Edits to a minibinder against a Deinococcus DUF104 domain-containing protein

Target sequence: MVLKTEVYRGKTIEVRAVAAHEPEVVGSGVVGSMVEVLIDGQATAGPQPLPTLDVMEIYLQSARNHIDHTQ

Starting binder sequence: SLISASYFRGFSIEGLHFHIDIAELLVRRYFADEHPELLRRVERIKRAYETADDGEKREILEELKGVYIEIFRLFAEREQ

Modelled complex:
């Protein structure tokens, strides 16, 4: 399930929930699932925890930085 | 802490800059004021990465895993 999408410098960034998995909750009970970040459909660094919804903006910014680094 | 076992399977030299950037953004956004030593640790890693050869990149990757364990331990503590 796509949680967020953005077009940045002609590339599509997606943040997707890791579907239908049991939560890999670490110590908090807050994060029920993992997300992955894709640039033009290519996974970047594998599944990432989402401890709060605010962290999604961190993953978007990291994807923007990666696009800037590669052009 | 399950992130240490499962999460680090995806860490790679090829993605190292991406992993460093995420760590910095998380620390600056959530922990720099309360945990300035964690910010300094990330800053040292960033500086080391700028000139790292392949062997140094492997060392940076291992140090970065320690940073990530601390980041997500701190998120867990906030929920208490």
């Amino acid at each position: 399930m796509v949680l967020k999408t953005e077009v940045y410098r002609g590339k599509t960034i997606e943040v997707r929930a890791v579907a239908a998995h049991e939560p890999e909750v670490v110590g908090s009970g807050v994060v029920g699932s993992m997300v992955e970040v894709l640039i033009d459909g290519q996974a970047t660094a594998g599944p990432q925890p989402l401890p709060t919804l605010d962290v999604m903006e961190i993953y978007l910014q990291s994807a923007r930085n990666h696009i800037d680094h590669t052009q | 802490s399950l992130i240490s076992a499962s999460y680090f399977r995806g860490f790679s030299i090829e993605g190292l800059h991406f992993h460093i950037d995420i760590a910095e953004l998380l620390v600056r956004r959530y922990f720099a004021d309360e945990h300035p030593e964690l910010l300094r640790r990330v800053e040292r890693i960033k500086r080391a990465y700028e000139t790292a050869d392949d062997g140094e990149k492997r060392e940076i990757l291992e140090e970065l895993k320690g940073v990530y364990i601390e980041i997500f331990r701190l998120f867990a503590e906030r929920e208490q």

All structures and effects on binding described here were computed predictions, and none was measured.

Design 1. The edits evaluated were L26V and F75Y, and the resulting binder was predicted to bind more loosely than the parent sequence. Binder Leu26, in helix 1, had rested against target Val55 and Ile58; the shorter valine reached only Ile58. In helix 3, Tyr75 kept the phenylalanine's contact with target Pro51 but exchanged Val55 for Leu53. The binder shifted, losing hydrogen bonds from its Tyr7 to target Gln48 and from its His17 to target His66. Neither edit could be blamed individually.

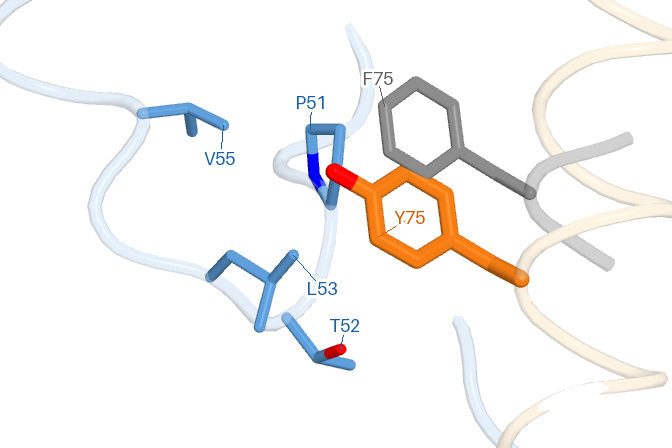
F75Y beside target Pro51, Thr52, Leu53 and Val55, with the old side chain gray, the new one orange and target residues blue. In every panel, a dashed line is a polar contact in that particular model; the discussion ignores those that don't recur across predictions.

Design 2. The I22P and R29M variant was predicted to bind far less tightly than the parent sequence. Binder Ile22 had lain against target Tyr59, and Arg29 against target Ile58, but the variant could not be placed reliably. Proline lacks a backbone amide hydrogen and may have disrupted helix 1, although its effect was not separated from that of the methionine.

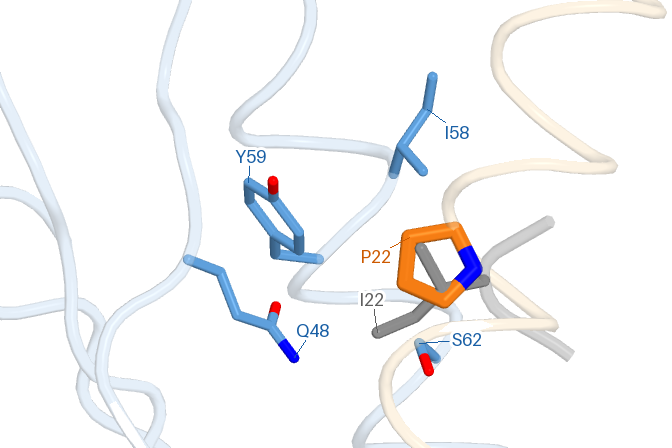
I22P with target Gln48, Ile58, Tyr59 and Ser62.

Design 3. In predicted binding, A76Y left the binder on par with the parent sequence. Binder Ala76, in helix 3, had only grazed target Val26, and the tyrosine found no consistent partner. The larger ring apparently had room but little to do.

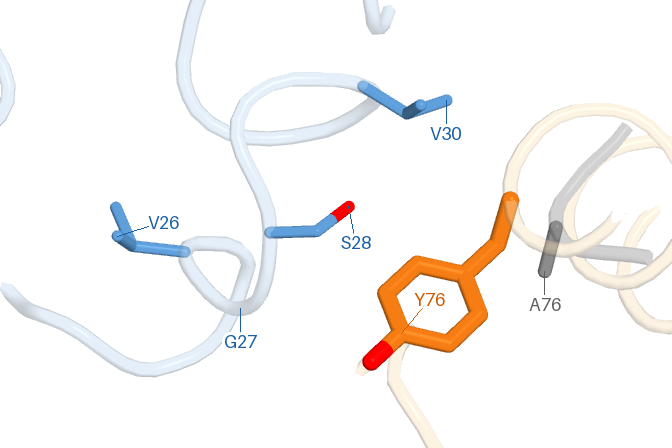
A76Y with target Val26, Gly27, Ser28 and Val30.

Design 4. With D21R, the binder was expected to bind much less tightly. Binder Asp21, in helix 1, had hydrogen-bonded to Ser62 and Asn65 on the target's helix; with arginine, no dependable binding arrangement emerged. A short carboxylate that accepts hydrogen bonds was probably poorly replaced by a long, positively charged donor.

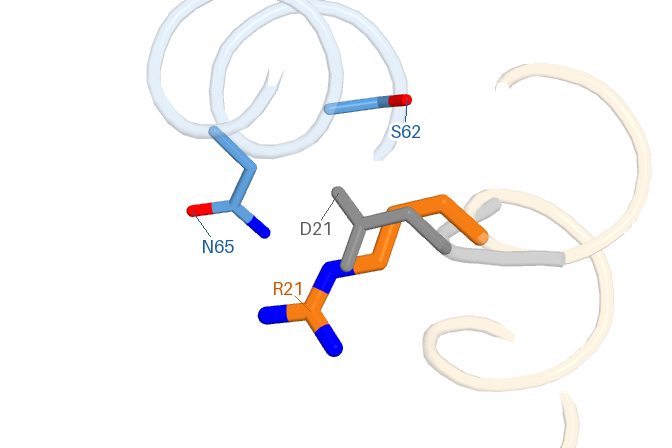
D21R with target Ser62 and Asn65.

Design 5. Under L26E, the modelled interface became much weaker. The leucine's contacts with target Val55 and Ile58 gave way to an uncertain placement of the binder. These nonpolar side chains offer nothing to compensate a carboxylate for leaving water, which likely explained the loss.

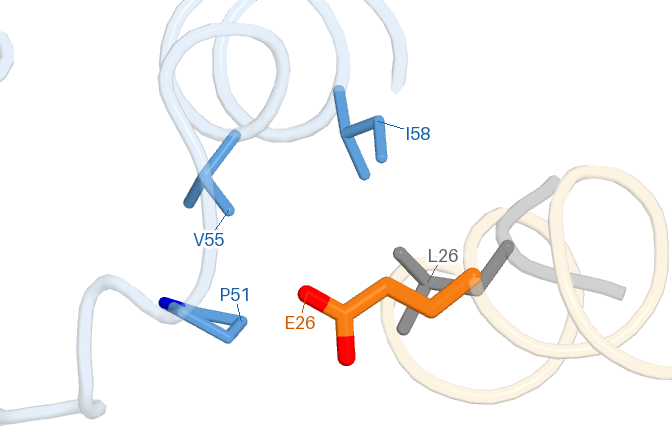
L26E with target Pro51, Val55 and Ile58.

Design 6. The edit evaluated was Y30A, and it gave a looser predicted binder than the parent sequence. Binder Tyr30, in helix 1, had both leaned on target Val55 and hydrogen-bonded to its backbone, whereas alanine made no lasting contact. The binder moved, and the hydrogen bonds to target Gln48 and His66 again disappeared, suggesting that the tyrosine helped hold the helix in position.

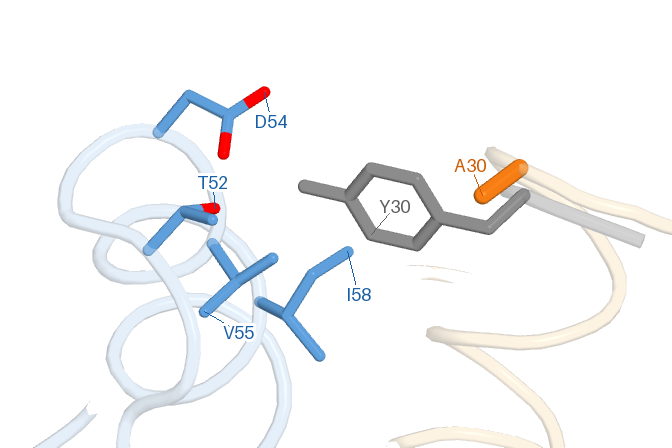
Y30A with target Thr52, Asp54, Val55 and Ile58.

Design 7. The R29W variant was computed to bind less tightly than the parent sequence. Both arginine and tryptophan at this helix 1 position touched target Ile58, so the contacts did not explain the decline.

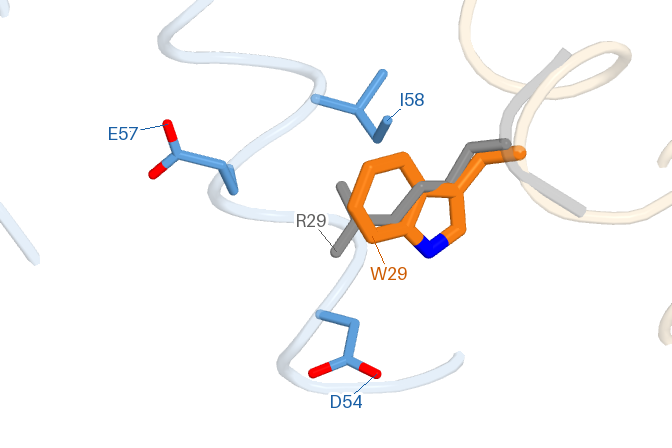
R29W with target Asp54, Glu57 and Ile58.

Design 8. In predicted binding, L26W made the binder inferior to the parent sequence. The tryptophan retained target Val55 and Ile58 and also reached Pro51 and Tyr59. Elsewhere, binder Gly10 and Tyr30 gained hydrogen bonds to the backbone of target Gly46 and Asp54, respectively, while binder Tyr7 lost target Gln48 and binder Phe18 traded target Ala45 for Gln48. The bulky ring may have forced its surroundings into a poorer fit despite its wider reach.

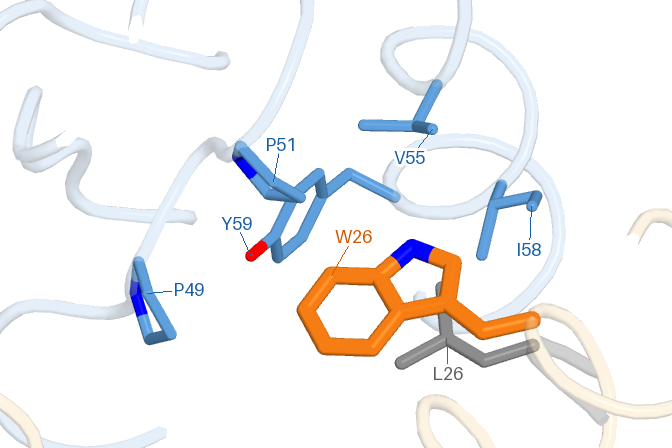
L26W with target Pro49, Pro51, Val55, Ile58 and Tyr59.

Design 9. With I3Y, the modelled binder appeared to bind about as tightly as before. Ile3, in a binder loop, had only brushed target Val26 and Pro49, and tyrosine formed no persistent contact. Binder Tyr7 lost its hold on target Gln48 without evident cost, implying that this interaction was dispensable.

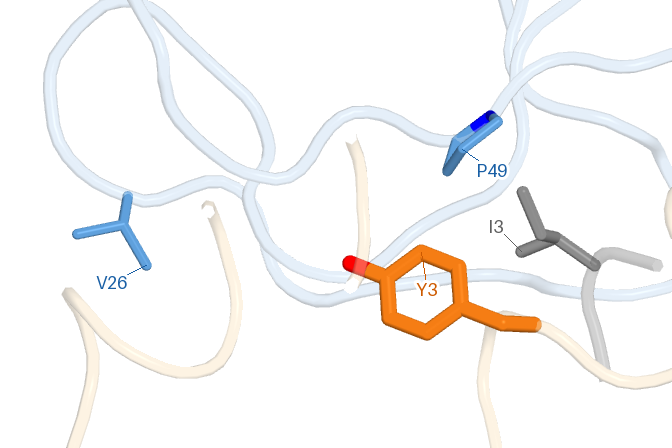
I3Y with target Val26 and Pro49.

Design 10. Under I22V and Y30N, the predicted interface became weaker. The binder's Ile22 had contacted target Tyr59 and its Tyr30 target Val55, but the variant's position on the target was uncertain. Both edits removed nonpolar surface from helix 1. The result agreed with the cost of shortening Tyr30 in design 6, leaving the valine's share unknown.

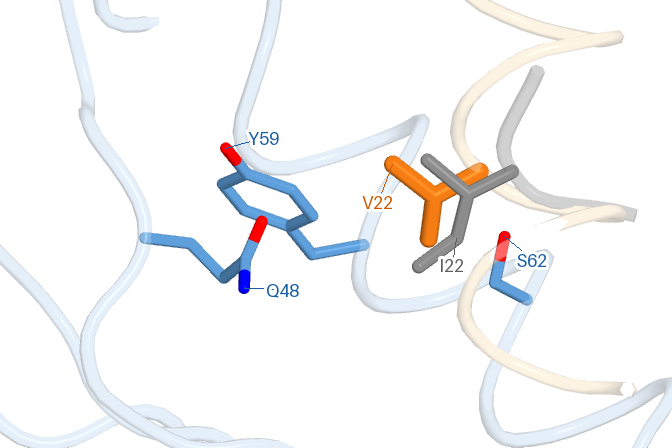
I22V with target Gln48, Tyr59 and Ser62.

Design 11. The edit evaluated was Y7D, and the resulting binder was predicted to bind more tightly than the parent sequence. Binder Tyr7, in a loop, had hydrogen-bonded to target Gln48 and lain across Gln48 and Pro49; aspartate instead touched target Met34. Binder Phe18 gained target Ala63, while binder Asp21 sat less snugly against target Asn65 but kept its hydrogen bonds. Aspartate is no obvious partner for methionine, so the benefit may have come from removing the ring and letting the binder settle. This variant became the parent sequence.

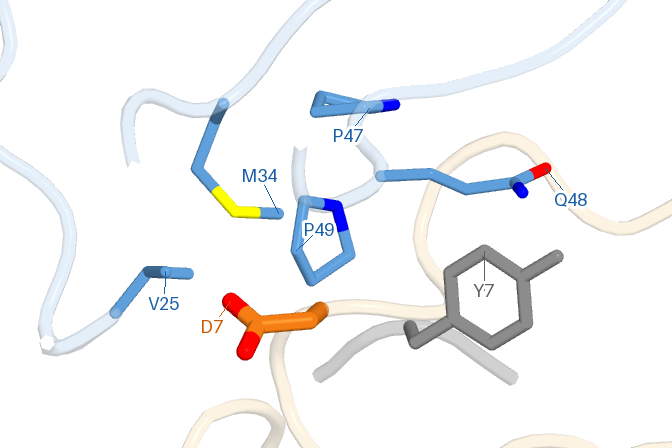
Y7D with target Val25, Met34, Pro47, Gln48 and Pro49.

Design 12. The Y68H and F72L variant was predicted to bind about as tightly as the parent sequence. Binder Tyr68 had touched target Gln48, which histidine did not maintain. In helix 3, Leu72 preserved the phenylalanine's contacts with target Pro49 and Pro51, suggesting that an aliphatic side chain could also cover these rings. Binder His19 picked up target Ala45, while binder Phe18 lost target Ala45, Ser62 and Ala63. The parent sequence was retained.

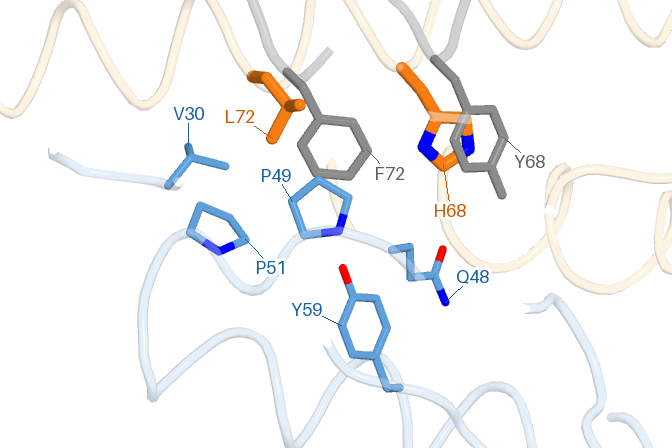
F72L and Y68H with target Val30, Gln48, Pro49, Pro51 and Tyr59.

Design 13. In predicted binding, D21W made the binder far inferior to the parent sequence. Tryptophan could not reproduce the aspartate's hydrogen bonds to target Ser62 and Asn65, and the complex had no well-defined arrangement. Together with design 4, this suggested a need for a compact hydrogen-bond acceptor.

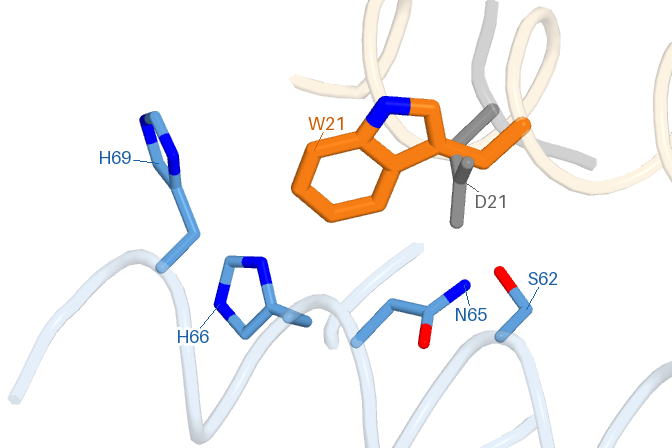
D21W with target Ser62, Asn65, His66 and His69.

Design 14. With L2Q and F75E, the binder was expected to bind much less tightly. Leu2, in a binder loop, had skimmed target Val25, Gly27, Pro49 and Pro51; glutamine held no stable contact. Binder Glu75 kept target Pro51 and hydrogen-bonded to Thr52 and the backbone of Thr52 and Leu53, but lost the phenylalanine's contact with Val55. The binder shifted, and its Tyr30 also left target Val55 for Leu53 and Asp54. The new polar bonds apparently did not repay the lost nonpolar contact, though neither edit was tested alone.

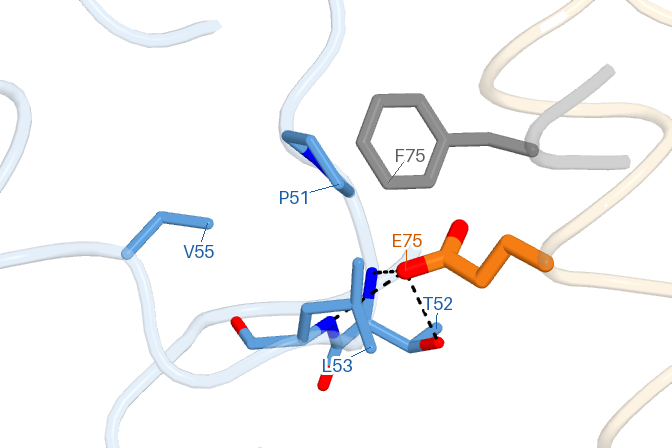
F75E with target Pro51, Thr52, Leu53 and Val55.

Design 15. Under L26I, the modelled interface became weaker. Isoleucine met target Val55 and Ile58 as leucine had, but binder Asp21 lost its hydrogen bond to target Asn65, and binder Phe18 and Tyr30 parted from target Ala45 and Val55, respectively. Gains, including a hydrogen bond from binder His19 to target Gln48, did not compensate. Branching nearer the backbone may have disturbed the seating of helix 1, so shape seemed to matter alongside hydrophobicity.

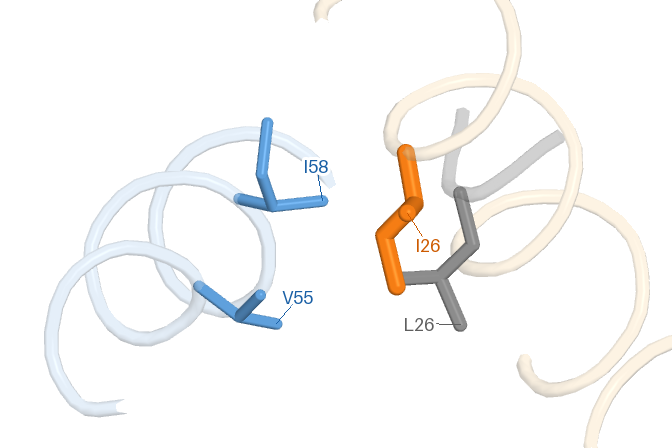
L26I with target Val55 and Ile58.

Design 16. The edits evaluated were H19Q and A76Y, and they gave a tighter predicted binder than the parent sequence. In helix 1, binder His19 had scarcely reached target Thr44, whereas glutamine rested on Ala45. Binder Tyr76 met target Pro51, a natural partner for an aromatic ring, where alanine had made no regular contact. In the binder's loop, Phe8 gained target Gln48 and Pro49, and Phe11 gained Gly46. A76Y alone had been neutral, but before Y7D was present, so credit could not be divided. Both edits were carried forward.

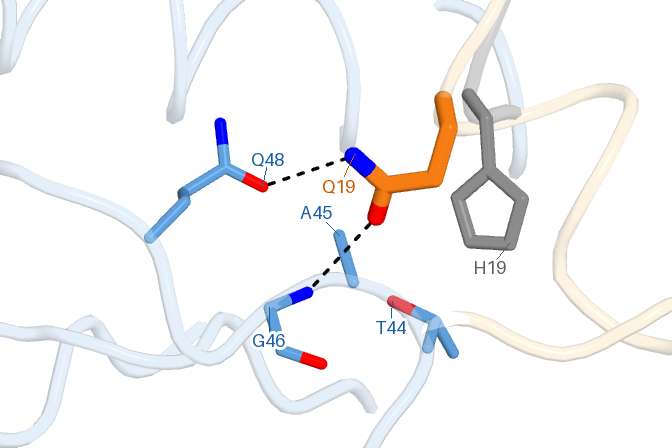
H19Q with target Thr44, Ala45, Gly46 and Gln48.

Design 17. The L25N and Y76I variant was predicted to bind far less tightly than the parent sequence. Binder Leu25, in helix 1, had spanned target Ile58, Gln61 and Ser62; asparagine offered only a hydrogen bond to Ser62. Binder Ile76 lost the tyrosine's contact with target Pro51, and binder Phe8 and Phe11 withdrew from target Gln48. Lost packing at either edited position could have been responsible.

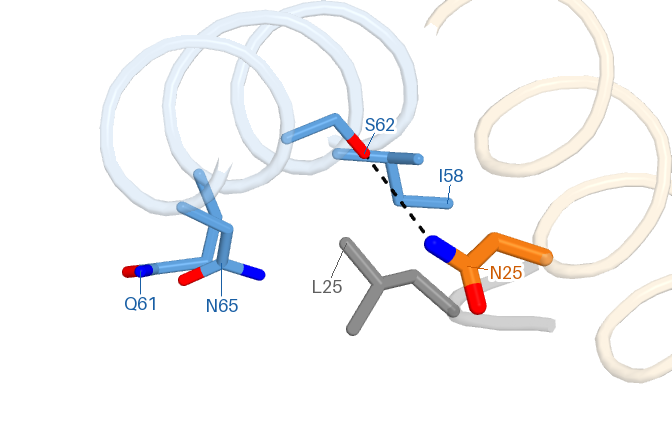
L25N with target Ile58, Gln61, Ser62 and Asn65.

The best binder was design 16, which carried Y7D, H19Q and A76Y. It had a confidently modelled interface and was predicted to bind far better than the starting binder.

Final binder sequence: SLISASDFRGFSIEGLHFQIDIAELLVRRYFADEHPELLRRVERIKRAYETADDGEKREILEELKGVYIEIFRLFYEREQ

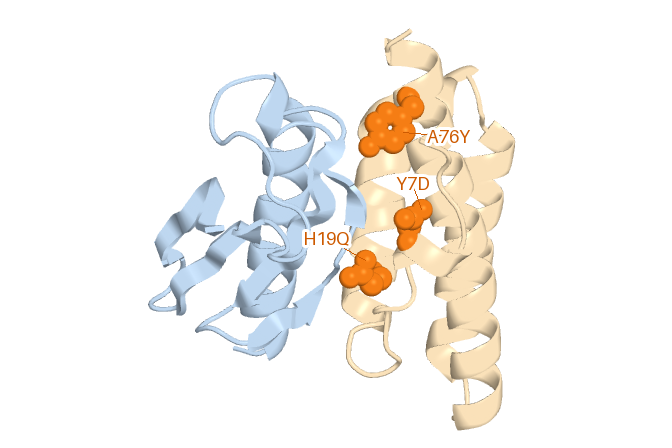
The final complex, with the target pale blue, the binder pale orange and side chains that differ from the start as orange spheres.

The predictions favored a binder whose helix 1 presented a closely fitted, largely nonpolar face to the target's helix. Binder Phe18, Ile22, Leu25 and Leu26 covered the stretch from target Val55 to His66, with Arg29 on target Ile58 and a large Tyr30 on target Val55. Leucine outperformed every alternative tried at binder position 26. Polar anchoring came from a compact acceptor, binder Asp21, facing target Ser62 and Asn65, and from binder His17 facing target His66.

Around target Pro49 and Pro51, the predictions favored the rings of binder Phe8, Phe72, Phe75 and Tyr76, although a variant with Leu72 was tolerated. They also preferred aspartate to tyrosine at binder position 7 and, jointly with Tyr76, glutamine at 19. Changes to avoid were charge, extra bulk or altered branching at binder position 26, large side chains at 21, tryptophan at 29 and truncation at 30. Proline at 22 and polar replacements at 25 or 75 were also disfavored, though seen only in paired edits.